How does a small protein grip a surface that is partly oily and partly polar? The site considered here, on a nuclear transport factor 2 family protein from Myxococcia, mixes aromatic and aliphatic side chains with arginines, glutamines and backbone groups. A binder has to cover the nonpolar parts without leaving the polar ones short of hydrogen-bond partners. All structures and binding effects described here come from computation, and none has been measured in a laboratory.

Target sequence: MSRLAALVASAFALAGCGEKFIPNTDVEDTEDNRKVIEYCEQYRVALEARDVARLLSMTAEDYYEDGGSPSGEDDYDRAGLEERLRSRFQRVEAVRYDIRYRRVVYFPDRVEVYYSYYGRFQVAGQTPGESLWFSQVGDNRLVLARVPDGFKILSGL

Starting binder, an 84-residue minibinder: SLDFLWTPDAVRKMLRRIRRARVSASAPTRPPAEQAALERLLELFEEVERDGGSEETKREILRIKQDYSETEIGQLFYQWFFSQ

Each candidate is compared with the template, the leading design at that point. Substitutions are always in the binder.

What does L2N/E70R do to the starting design? Binder L2 lies against target G125 and Q126, while binder E70 hydrogen-bonds to target Y118.

Prediction: Computed binding goes down sharply, and no reliable complex emerges. Losing a nonpolar contact, replacing a hydrogen-bond acceptor with a positive group, or both could be responsible.

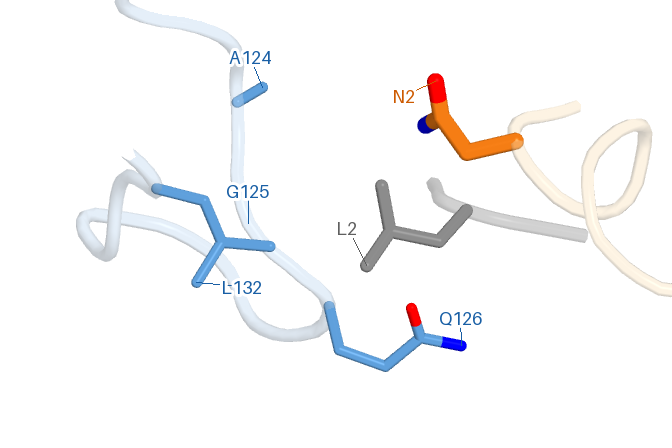
L2N near target G125, Q126 and L132, with the old side chain gray, the new one orange and target residues blue. These views use one predicted model apiece and draw its polar contacts as dashes; a bond that most other predictions lack is treated as absent in the text.

How does L62M/F81Y compare? L62, in binder helix 3, has no lasting target contact. F81, in helix 4, sits against target R91, V123 and F134.

Prediction: This is a better predicted binder and becomes the template. M62 reaches target L132, Y81 keeps the old ring's neighbors, and binder F82 gains contact with F134. Flexible methionine probably extends the nonpolar interface while tyrosine preserves it, though their contributions cannot be separated.

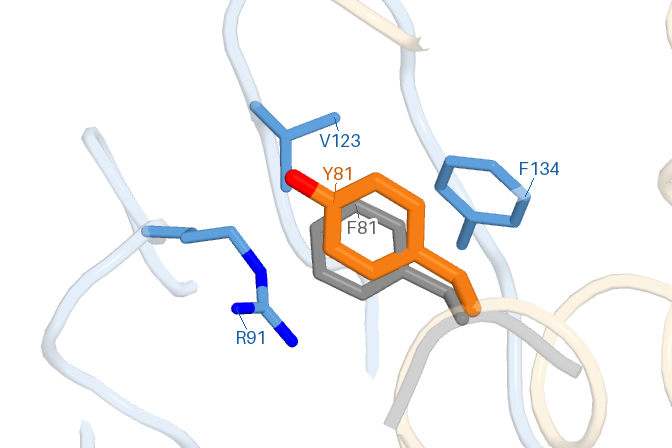
F81Y beside target R91, V123 and F134.

What follows from F4E/F82M/Q84Y? Binder F4 rests on target R91, which binder Q84 only grazes. F82 meets target V92, F121 and F134.

Prediction: The substitutions are expected to reduce affinity greatly, and the model finds no convincing placement. Two contacting rings disappear, and methionine may fill the nonpolar patch less well than F82 does.

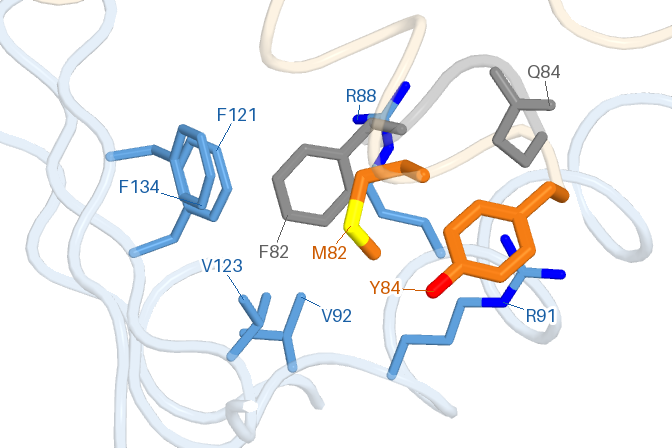
F82M and Q84Y among target R88, R91, V92, F121 and F134.

What is the effect of L2H/M62Y/Q75S? Binder L2 contacts target G125, Q126 and L132, and M62 also touches L132. Binder Q75 lies along target Q136 and hydrogen-bonds to the V137 backbone.

Prediction: The candidate is a much poorer predicted binder, with no dependable binding arrangement. Rigid rings may fit badly around L132, and serine is probably too short to reproduce the glutamine's bond.

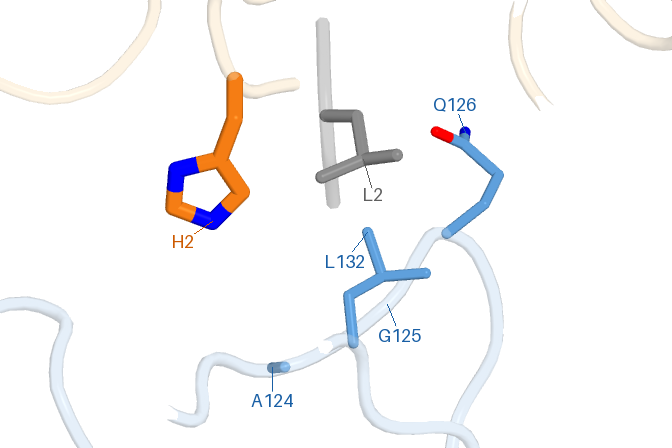
L2H near target G125, Q126 and L132.

How does S1Q/F4E/Q84A fare? Binder S1 brushes target G125 and Q126. At target R91, F4 makes a firm contact and Q84 a marginal one.

Prediction: Computed binding falls steeply, leaving the complex undefined. F4E is a suspect because it removes the firmest of these contacts, but neither candidate containing it tests it alone.

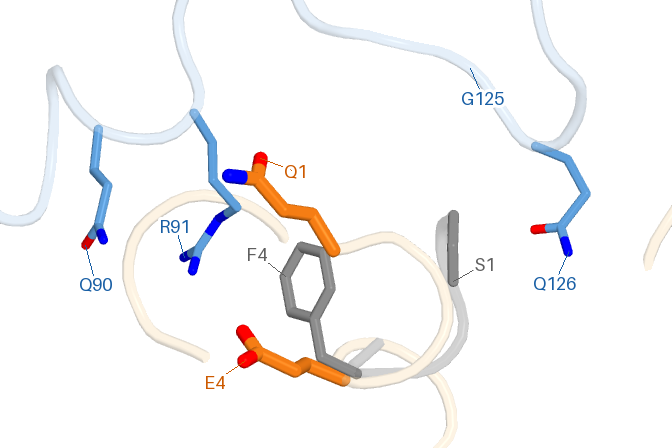
S1Q and F4E with target Q90, R91, G125 and Q126.

What about F4W/M62L/Y81K? Binder F4 touches target R91, M62 touches L132, and Y81 lies against R91, V123 and F134.

Prediction: A large drop in affinity is expected, and no trustworthy complex forms in the model. Lysine would bring a positive charge next to R91 while removing a ring from nonpolar neighbors. The return to L62 may also forfeit the L132 contact.

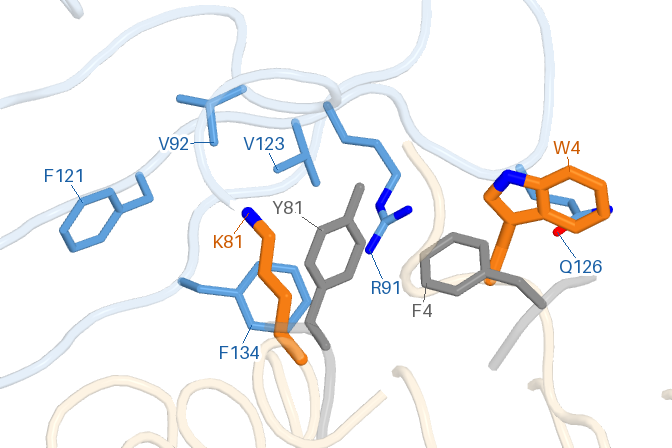
F4W and Y81K near target R91, V123 and F134.

What happens with F4T/K65F/Y81P? Binder F4 and Y81 both meet target R91, with Y81 also covering V123 and F134. Binder K65 leans on target F134 and hydrogen-bonds to the W133 backbone.

Prediction: This is a poorer predicted binder, and it docks differently. T4 only skims target Q90 and R91, F65 keeps F134 without the hydrogen bond, and P81 lands on Y117, N140 and L157. Proline lacks both the ring and the backbone NH of tyrosine, so it may unsettle helix 4.

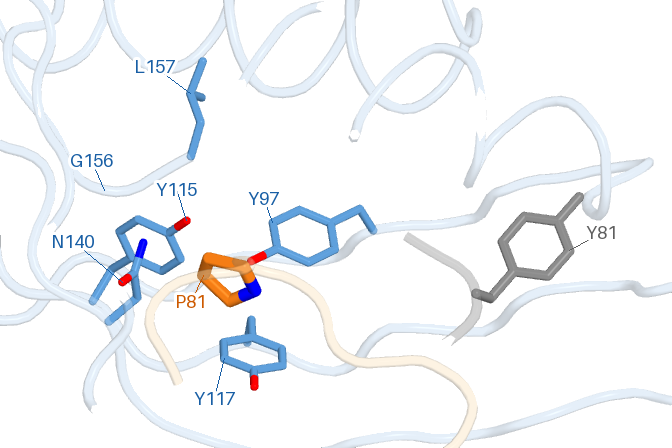
Y81P with target Y115, Y117, N140 and L157.

How does Y78R/Q84L affect binding? Binder Y78 contacts target F121 and Q136 and hydrogen-bonds to the latter. Q84 is at the fringe of target R91.

Prediction: Computed binding goes far down, with no credible docking. Y78R is the likelier cause, since it trades a well-connected ring for a positive charge near target R88.

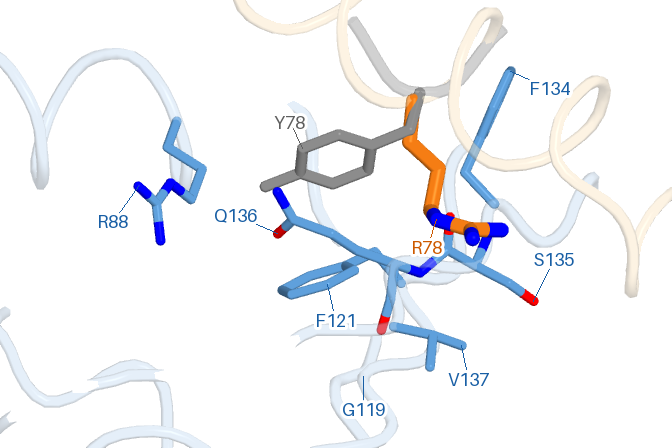
Y78R near target R88, F121 and Q136.

What does S1T/D3L/E70K bring? Binder S1 and D3 lightly touch the target loop around Q126, and E70 hydrogen-bonds to target Y118.

Prediction: It is a far poorer predicted binder whose position on the target is unresolved. Like arginine, lysine cannot accept a hydrogen bond from Y118, which suggests a shared cause with E70R. The terminal substitutions may contribute too.

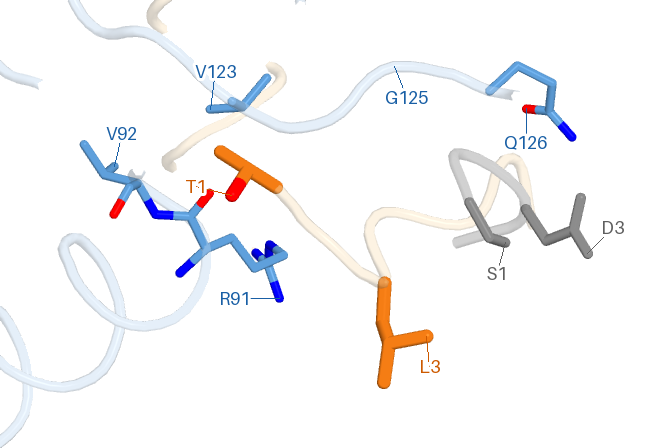
S1T and D3L near target V123, G125 and Q126.

Where does R63H/K65M/Q66A lead? In binder helix 3, R63 and Q66 make no persistent target contact. K65 touches target F134 and bonds to the W133 backbone.

Prediction: The set is expected to enhance affinity greatly, and this candidate becomes the template. H63 hydrogen-bonds to target E130 and touches L132, while M65 and A66 both meet F134.

The binder also moves. Its W6 and E55 now hydrogen-bond to target Q126, and K58 settles against that residue. L2 loses its backbone bond to Q126, and both L2 and M62 leave L132. A compact, less polar helix face may seat better over F134, but the gain belongs to the three substitutions together.

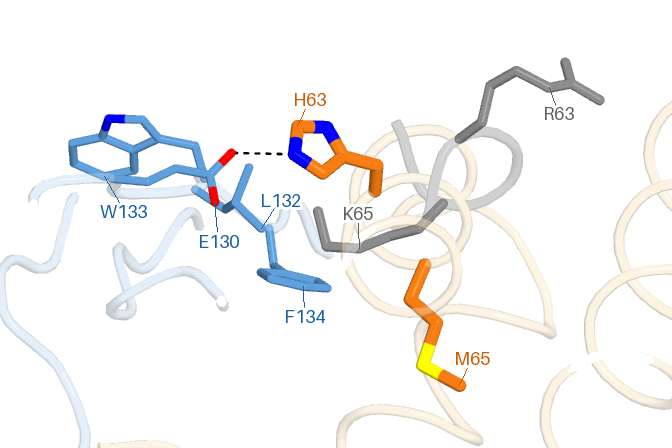
K65M and R63H beside target E130, L132, W133 and F134.

What is the result of K58L/Q75L/F77H? Binder K58 rests against target Q126, Q75 now only brushes Q136, and F77 contacts target F121 and F134.

Prediction: Computed binding drops heavily, and the model cannot place the binder with confidence. Smaller, more polar histidine may be a weak partner for two phenylalanines, although either leucine could also matter.

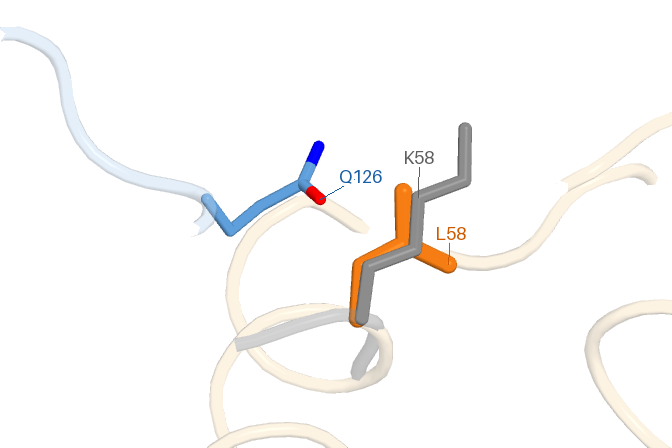
K58L beside target Q126.

How does M65Q/Y78F perform? Binder M65 touches target F134. Y78 lies against target F121 and Q136 and hydrogen-bonds to R88.

Prediction: The pair is expected to reduce affinity substantially. F78 contacts F121, F134 and Q136 but has no hydroxyl for R88. Q65 keeps F134 and bonds to the W133 backbone, as K65 did. The binder shifts, recovering the earlier L2 and M62 contacts while W6, E55 and K58 lose theirs with Q126. A polar residue at 65 may favor that older seating, and the missing hydroxyl may add to the cost.

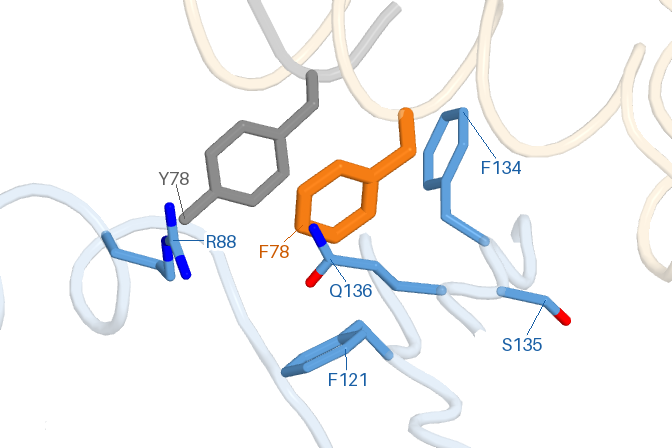
Y78F among target R88, F121, F134 and Q136.

What does F4D/Q75N do? Binder F4 lies on target R91, and Q75 has only a glancing contact with target Q136.

Prediction: Computed binding is essentially unchanged, and the template stays. D4 forms a salt bridge with R91, N75 makes no regular contact, and binder Y78 loses touch with F121. The charge pair may compensate for the lost ring. An acid at position 4 is therefore tolerable here, which cautions against blaming charge alone in the F4E candidates.

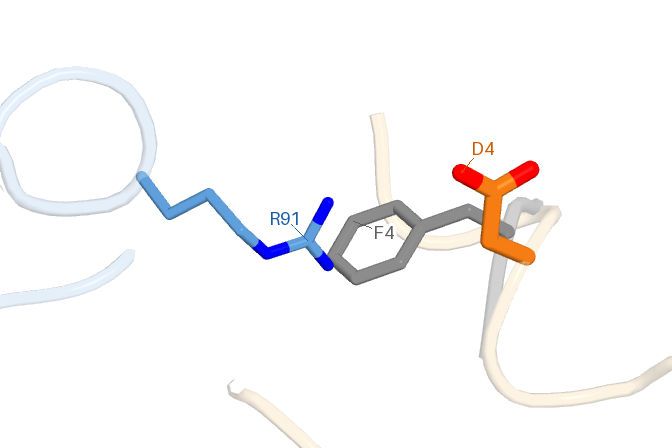
F4D beside target R91.

What comes of A66Q/S69I? Binder A66 and S69 both touch target F134. S69 also contacts target S135 and hydrogen-bonds to its backbone.

Prediction: This is a much poorer predicted binder. Q66 moves to target L132, and I69 meets L132 and F134 without the serine's bond. As the binder shifts, Q75 gains a bond to the S135 backbone, but W6, E55 and K58 lose their hold on Q126. The larger side chains probably prevent the template's close approach.

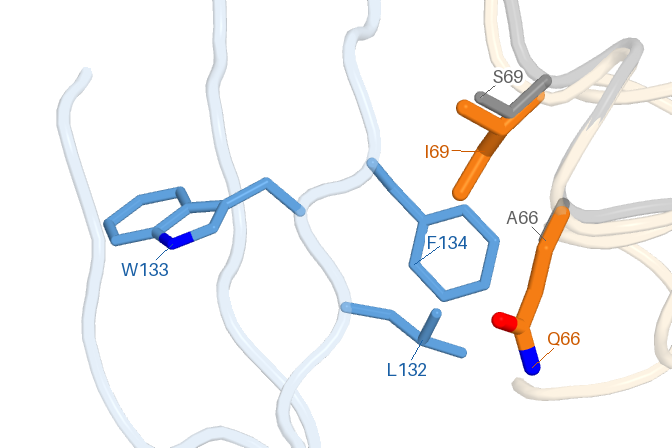
S69I and A66Q near target L132, W133 and F134.

How does E55A/A66I/E70L turn out? Binder E55 hydrogen-bonds to target Q126, A66 touches F134, and E70 bonds to Y118 while contacting S135.

Prediction: Computed binding goes down a long way. I66 spreads over target L132, W133 and F134, and L70 over S135, Q136 and V137. However, both glutamate hydrogen bonds vanish, binder M65 leaves F134, and F77 leaves F121. The added nonpolar contact apparently cannot make up for these losses.

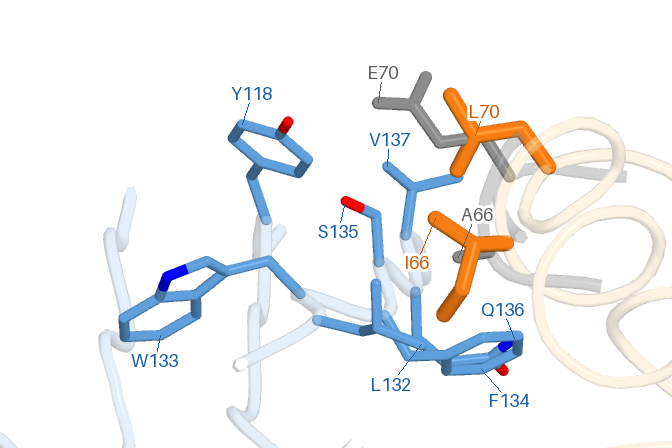
E70L and A66I with target Y118 and the stretch from L132 to V137.

What is the outcome of L2F/R59M/F82L? Binder L2 contacts target G125 and Q126, and R59 also meets Q126. F82 nestles among target R88, R91, V92 and F121.

Prediction: Affinity is expected to fall markedly, and no well-defined complex results. Leucine may underfill the space F82 occupies, though the other substitutions could disturb the Q126 loop.

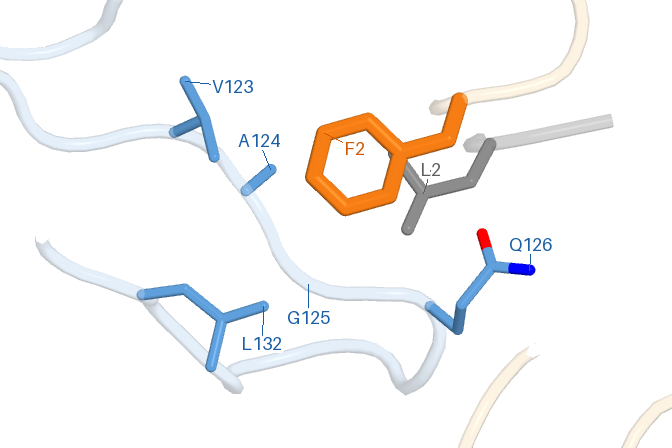
L2F near target V123, G125, Q126 and L132.

The best design carries L62M/R63H/K65M/Q66A/F81Y. It is a far better predicted binder than the start, with a confidently modelled interface.

Final sequence: SLDFLWTPDAVRKMLRRIRRARVSASAPTRPPAEQAALERLLELFEEVERDGGSEETKREIMHIMADYSETEIGQLFYQWYFSQ

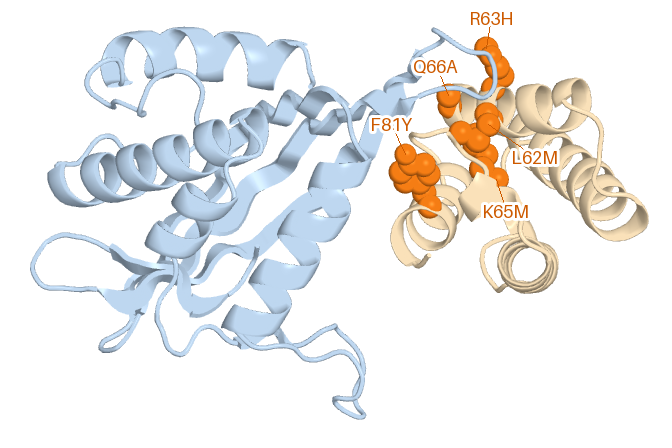
The whole final complex, with the target pale blue, the binder pale orange and side chains that differ from the start as orange spheres.

For this target, the predictions favor an aromatic face on binder helix 4. F77 covers target F121 and F134, Y78 pairs ring contact with a hydrogen bond to R88, Y81 meets V123 and bonds to the R91 backbone, and F82 sits among R88, R91, V92 and F121. On helix 3, they favor nonpolar M65 and small A66 against F134, with H63 reaching E130.

Polar partners complete the modelled interface: binder S69 for the target S135 backbone, E70 for Y118, and W6 and E55 for Q126. Position 4 can meet R91 with phenylalanine or, alongside Q75N, aspartate. The predictions argue against removing the helix 4 rings or the Y78 hydroxyl, enlarging 66 or 69, putting a polar residue at 65, or making 70 basic or nonpolar. Since every substitution comes with others, these preferences are inferences from combinations.